Design review of a minibinder against cyanophage Pam3 gp18

The target is the cyanophage baseplate Pam3 plug gp18 domain-containing protein.

Target sequence: MKKVIPLVGGESNANYSQLIDLGDYSYQVILHYQQSGQWSLDLIADGDVGEIPTTTVDEDNYVAMGVMLEGGADLVASYGIRKLFGQLFFVGEEATLDNLGSANQLLWFSPDDAVTF

Starting binder sequence: SNYLDFSPKGVEEAVNAILKILKKGPDYDPEKVGEELADIYIKAAGLPEEQKKEAKNVFRELMRILKNEESFREHFLQSKDKLFQHLGAMIAAQ

Here is the predicted structure of the unmutated complex.
């Protein structure tokens, strides 16, 4: 399964969240525009996520925390969760405050559709 | 349809060609090199000519971005693997 995670930029959306279904599980996706000029993403389990590892902070079960939205390799590769969660890729133009989701896309690939070389 | 099949072999050959272009700097025509890269991908992947249109769209867009965004270009010149994964994701999303 492949999905485009909807993103929206702009000053009024510099800190927002949404619930999204990725395969069999649901997640809270939190976007923050940082003082550095980059966008960061937190990924929080919304209920049960099976065997996907999480870290609990203030009753929230984080799958990933503070991931920068930038092009290149899988954004969550360092978490070692490809076979359980899948992959996240950021494609298109580099993110700015205003262009998020319009000039670029955040892609989720399920474990079965993972890109490997 | 307008789909483009993913091929690891096609991605490998296209990435090698992209890196050669980028090492010469950003003074290339994205339209011209996009068409050349589409040919390389289709031939290496063994895909039908009907898919060349979508391949051309993918490579023109990638090469346009890399022409205009120095930091993005430098990012891929430092890591062939990151360019493999990025191009693979763009194609697989089609």
């Amino acid at each position: 399964m492949k999905k485009v995670i909807p993103l929206v930029g702009g000053e009024s959306n510099a800190n927002y969240s949404q619930l999204i279904d990725l395969g069999d599980y649901s997640y809270q996706v939190i976007l923050h525009y940082q003082q550095s000029g980059q966008w960061s993403l937190d990924l929080i389990a919304d209920g049960d996520v099976g065997e996907i590892p999480t870290t609990t902070v203030d009753e929230d079960n984080y799958v990933a925390m503070g991931v920068m939205l930038e092009g290149g390799a899988d954004l969550v590769a360092s978490y070692g969760i490809r076979k359980l969660f899948g992959q996240l890729f950021f494609v298109g133009e580099e993110a700015t405050l205003d262009n998020l989701g319009s000039a670029n896309q955040l892609l989720w690939f399920s474990p079965d559709d993972a890109v490997t070389f | 349809s307008n789909y483009l099949d993913f091929s690891p072999k096609g991605v490998e050959e296209a990435v090698n060609a992209i890196l050669k272009i980028l090492k010469k700097g950003p003074d290339y025509d994205p339209e011209k090199v996009g068409e050349e890269l589409a040919d390389i991908y289709i031939k290496a992947a063994g895909l039908p000519e009907e898919q060349k249109k979508e391949a051309k769209n993918v490579f023109r867009e990638l090469m346009r971005i890399l022409k205009n965004e120095e930091s993005f270009r430098e990012h891929f010149l430092q890591s062939k693997d990151k360019l493999f994964q990025h191009l693979g994701a763009m194609i697989a999303a089609q």

All structures and binding outcomes described here are computed predictions, not measurements.

The first variant, p.Glu69Ser, changes a binder loop glutamate that lies against the target's Glu93 and Glu94 and hydrogen-bonds to the Glu94 backbone. With this substitution, predicted binding comes out stronger than for the starting design. Ser69 still hydrogen-bonds to Glu94, and the gain probably comes from relieving repulsion between negative charges. This variant becomes the running best.

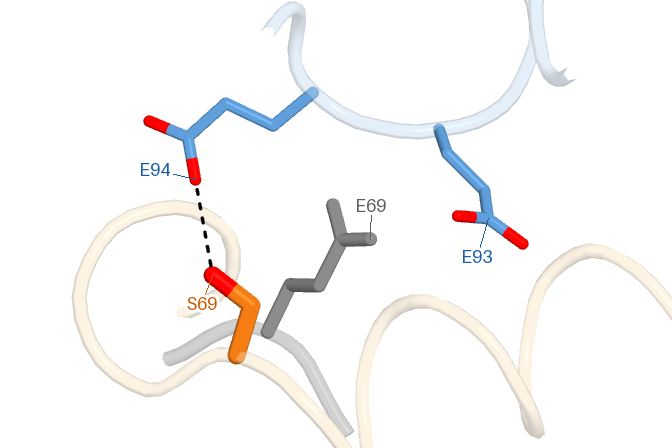
The p.Glu69Ser site, with the old side chain in gray, the new one in orange and target Glu93 and Glu94 in blue. Each close-up shows one of several predicted models, with close polar atoms joined by dashes; only those that persist from model to model count as bonds in the text.

In the binder's fifth helix, p.Ala92Asp replaces an alanine that rests on target Phe109 and hydrogen-bonds through its backbone to target Lys2. Per the model, binding falls far below the running best. No reliable pose emerges, but a carboxylate is probably costly to bury against an aromatic ring.

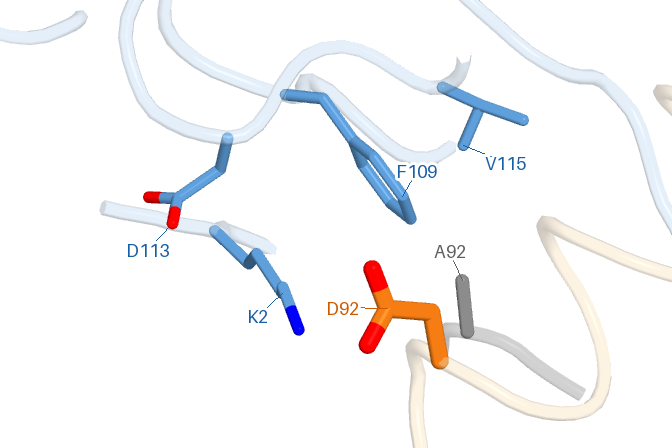
The p.Ala92Asp site with target Lys2, Phe109, Asp113 and Val115.

In the same helix, p.Gly88Phe puts a ring where glycine only grazes target Phe117. The modelled complex appears less stable than the running best. Phe88 reaches target Phe89, Phe109, Val115 and Phe117, but binder Phe6 loses target Val115, and binder His86 loses its hydrogen bond to the target's Phe90 backbone. The added bulk may unsettle its neighbors.

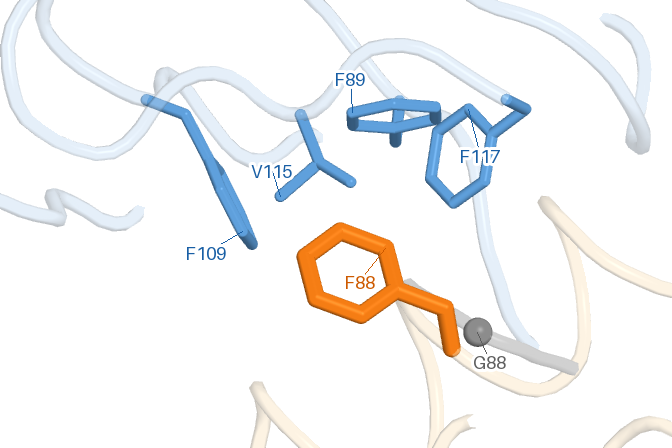
The p.Gly88Phe site with target Phe89, Phe109, Val115 and Phe117.

The substitution p.His86Leu removes a fifth-helix histidine that hydrogen-bonds to the target backbone at Gly72 and Phe90 and sits against Gly72 and Val91. Predicted binding comes out far weaker than for the running best. The binder cannot be placed with confidence, plausibly because a leucine side chain offers no hydrogen bonds to that backbone.

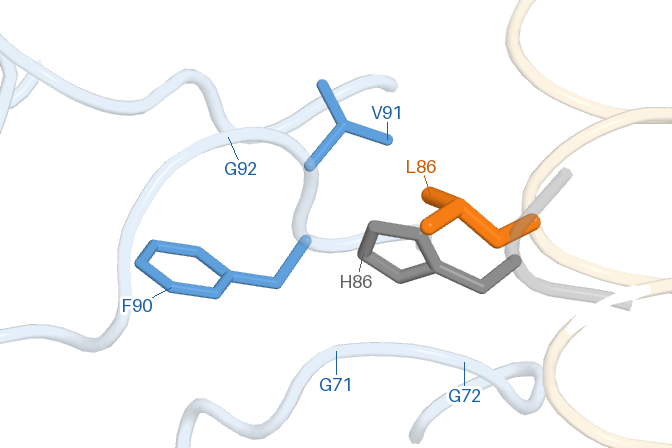
The p.His86Leu site with target Gly72, Phe90 and Val91.

In the binder's fourth helix, p.Phe72Asp replaces a ring lying against target Gly71 and Glu94. Computed binding drops sharply relative to the running best. The pose is uncertain, but aspartate probably both gives up packing and brings negative charge toward an acidic patch.

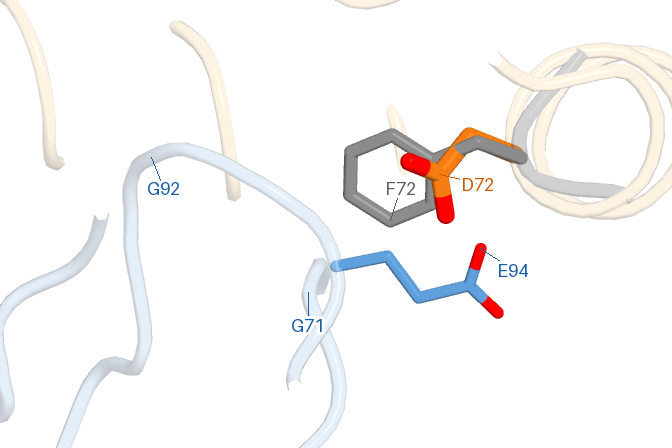
The p.Phe72Asp variant laid onto the earlier pose, with target Gly71, Gly92 and Glu94.

With p.His86Ile, a β-branched side chain replaces the histidine bonded to the target's Gly72 and Phe90 backbone. The predicted complex appears far less stable than the running best. It has no dependable pose, and as with leucine, hydrophobic bulk seems a poor substitute for a ring that hydrogen-bonds.

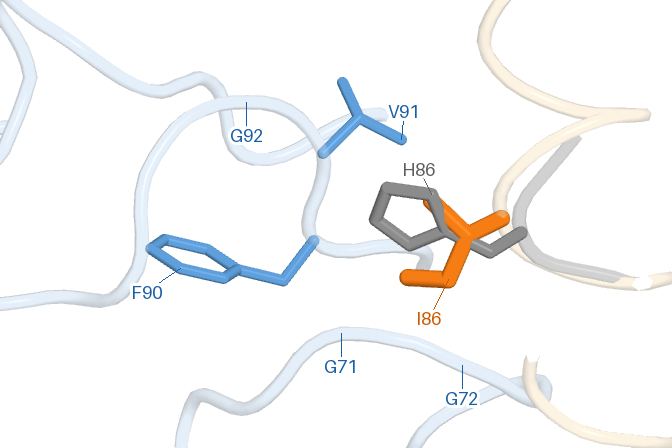
The p.His86Ile variant laid onto the earlier pose, with target Gly72, Phe90 and Val91.

The next variant, p.Lys82Gln, changes a fifth-helix lysine that just brushes target Gly72 and Ala73. Modelled binding comes out stronger than for the running best. Gln82 settles against both residues and hydrogen-bonds to the Ala73 backbone, although binder His86 loses its bond to target Phe90. A shorter, neutral amide probably suits this loop better. The substitution is carried forward with Ser69.

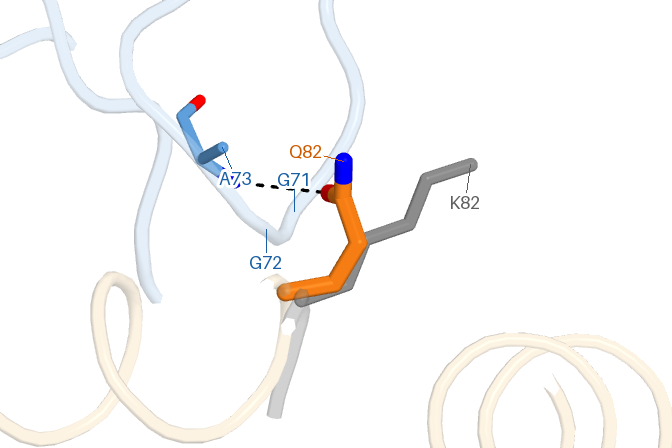
The p.Lys82Gln site with target Gly71, Gly72 and Ala73.

One turn along, p.Gln85Arg replaces a glutamine that touches target Ala73 and hydrogen-bonds to the backbone of target Asp74. Per the model, binding moves steeply downward from the running best. There is no trustworthy pose to inspect, but arginine may be too long to reproduce the amide's fit.

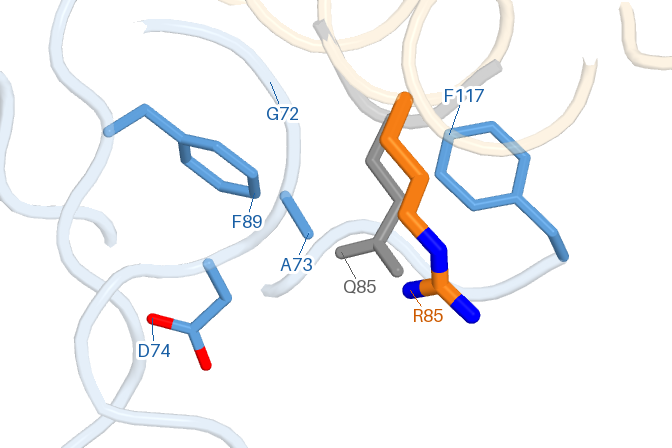
The p.Gln85Arg site with target Ala73, Asp74, Phe89 and Phe117.

In the binder's third helix, p.Arg64Met changes the arginine that forms a salt bridge with target Glu93. Carrying it, the computed complex appears less stable than the running best. Met64 makes no lasting contact with the target, so the missing charge pair is the likely cost.

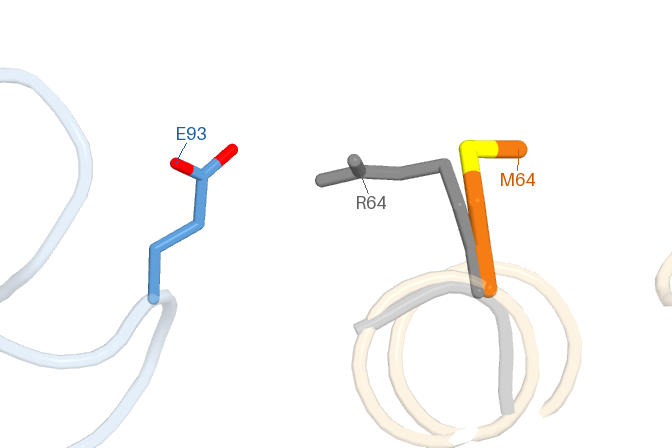
The p.Arg64Met site with target Glu93.

Near the binder's N-terminus, p.Phe6Ile alters a loop residue resting on target Val115 and Phe117. Predicted binding comes out weaker than for the running best. Ile6 keeps Phe117 but loses Val115, which suggests that the larger ring is better at spanning the target's hydrophobic tail.

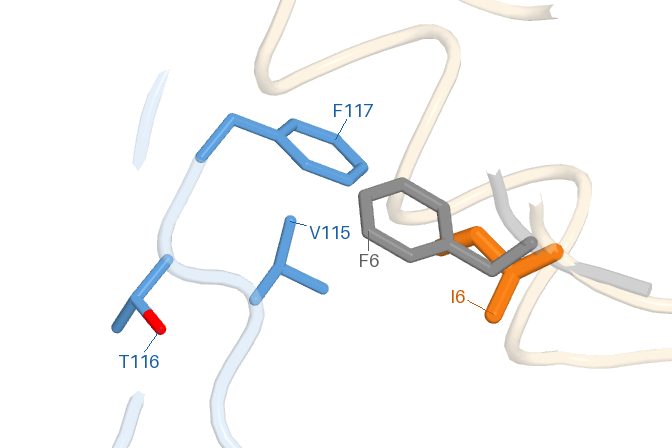
The p.Phe6Ile site with target Val115, Thr116 and Phe117.

The substitution p.His86Arg changes the histidine that now lies against target Gly71, Gly72 and Val91 and hydrogen-bonds to the Gly72 backbone. Modelled binding falls far below the running best. No convincing pose is found. Arginine can donate hydrogen bonds, so histidine's compact shape probably matters along with its polarity.

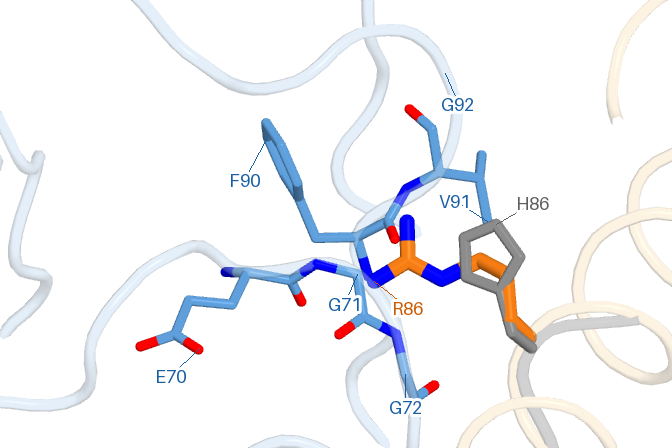
The p.His86Arg variant laid onto the earlier pose, with target Gly71, Gly72 and Val91.

With p.Gln85Gly, the binder sheds the side chain that meets target Ala73 and the Asp74 backbone. The predicted complex appears less stable than the running best. Gly85 only skims target Gly72, Ala73, Phe89 and Phe117, and may also loosen the helix. Together with the larger loss for arginine, this suggests that glutamine has a suitable reach.

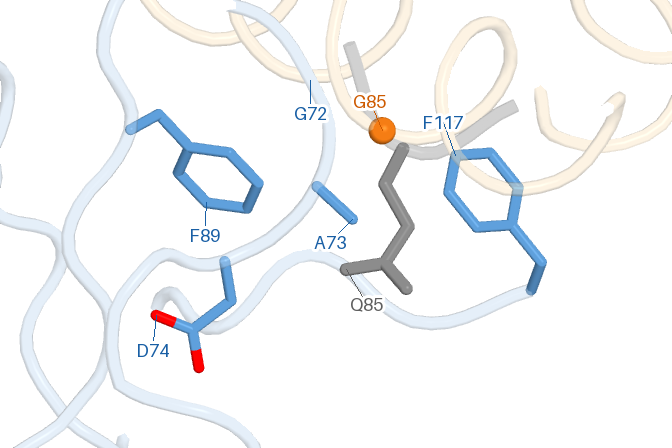
The p.Gln85Gly site with target Gly72, Ala73, Asp74, Phe89 and Phe117.

In the fourth helix, p.His75Lys replaces a histidine hydrogen-bonded to the backbone of target Gly71. Computed binding comes out stronger than for the running best. Lys75 keeps that bond and adds a salt bridge to target Glu70, while binder Ala93 gains contact with target Leu107. The new charge pair is the likely benefit, and Lys75 joins Ser69 and Gln82 in the running best.

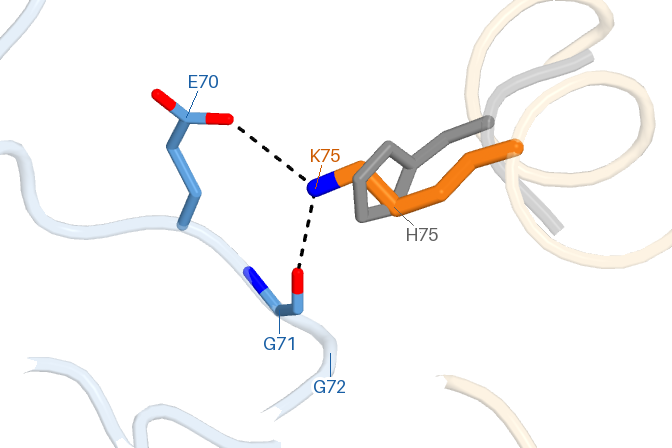
The p.His75Lys site with target Glu70, Gly71 and Gly72.

At the same position, p.Lys75Asn puts a short amide in place of the lysine linking target Glu70 and Gly71. Per the model, binding moves far downward from the running best. Asn75 holds no consistent contact with the target. It lacks the charge for a salt bridge and is probably too short for the backbone bond that histidine and lysine both make.

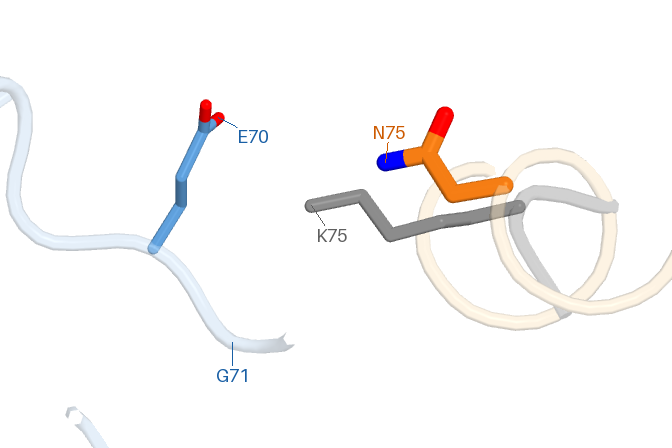
The p.Lys75Asn site with target Glu70 and Gly71.

Back in the fifth helix, p.Ala89Arg changes a binder alanine that sits against Phe89 in a target strand. The modelled complex appears far less stable than the running best. Its pose is unresolved, but a long, charged side chain probably has no room where the helix lies so close to the strand.

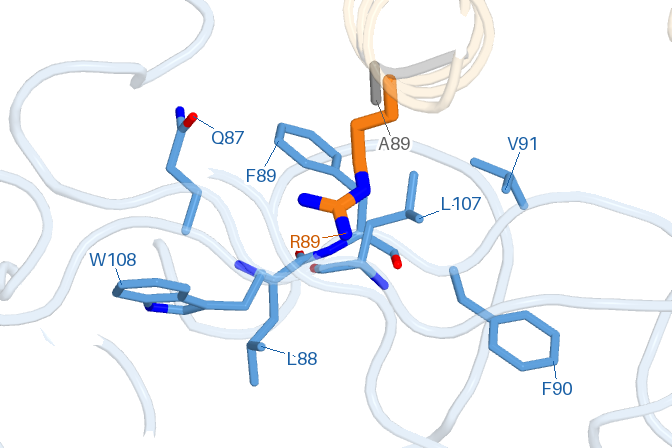
The p.Ala89Arg variant laid onto the earlier pose, with target Phe89, Val91 and Leu107.

The substitution p.Gly88Met adds a flexible side chain where glycine lightly touches target Val115 and Phe117. Predicted binding comes out weaker than for the running best. Met88 contacts Val115, but binder Phe6 and Val11 both lose target Phe117. As with phenylalanine, bulk here seems to disturb the existing hold on the target's tail.

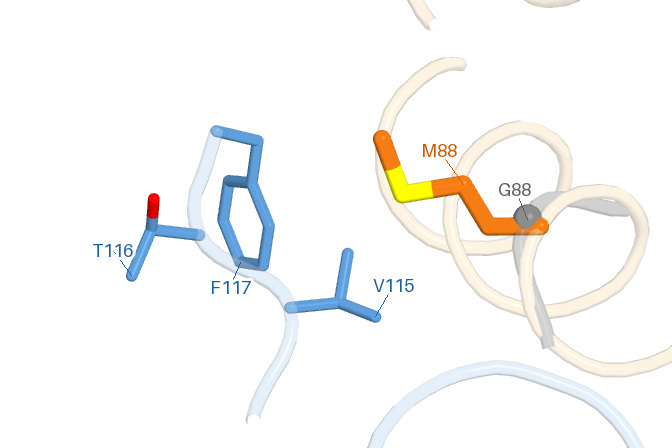
The p.Gly88Met site with target Val115, Thr116 and Phe117.

Also in the fifth helix, p.Phe84Lys replaces a ring that leans on target Phe117. Per the model, binding moves upward from the running best. Lys84 still lies against Phe117, presumably through its aliphatic stem, and binder Pro8 now meets that ring too. The tail may be seated better, though the contacts do not fully explain the gain. The substitution is kept.

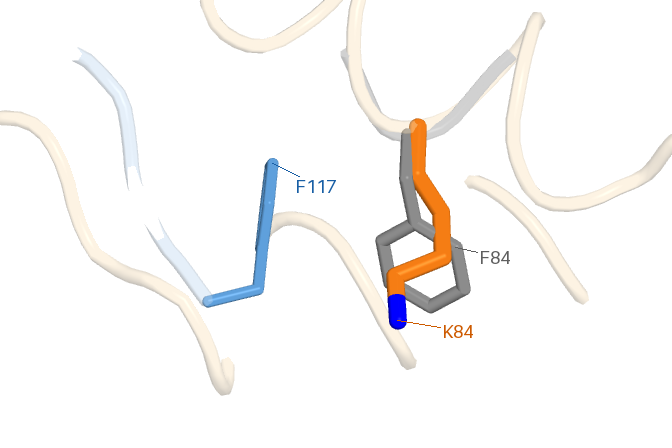
The p.Phe84Lys site with target Phe117.

The best design overall combines p.Glu69Ser, p.His75Lys, p.Lys82Gln and p.Phe84Lys. Its predicted binding is far stronger than that of the starting design, and its interface is modelled with confidence.

Final binder sequence: SNYLDFSPKGVEEAVNAILKILKKGPDYDPEKVGEELADIYIKAAGLPEEQKKEAKNVFRELMRILKNSESFREKFLQSKDQLKQHLGAMIAAQ

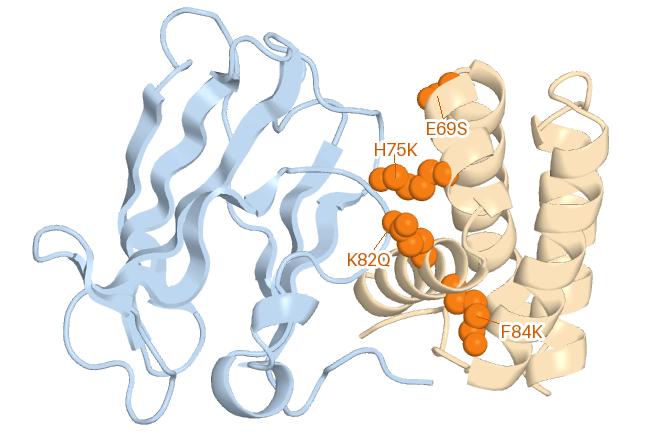
The final complex, with the target in pale blue, the binder in pale orange and the side chains that differ from the start as orange spheres.

The predictions favor a binder that complements the target's acidic loops. Binder Arg64 pairs with target Glu93, binder Lys75 pairs with target Glu70, and the binder's neutral Ser69 and Ser71 hydrogen-bond to target Glu94. Acidic residues at binder positions 69 and 72 are best avoided, as is losing the positive charge at 64 or 75.

Along the target backbone from Gly71 to Asp74, the predictions favor the binder's aromatic Phe72 and its hydrogen-bonding Gln85 and His86. Leucine, isoleucine and arginine all fall far short of that histidine. Glutamine is also preferred to lysine at binder position 82, although its contacts do not persist in the final model.

Against the target's hydrophobic strands and tail, the predictions favor keeping binder Gly88, Ala89 and Ala92 small and uncharged, with a ring at binder position 6 to span target Val115 and Phe117. Binder position 84 does better with lysine than with phenylalanine. Added bulk at binder position 88 is disfavored even when it makes new contacts.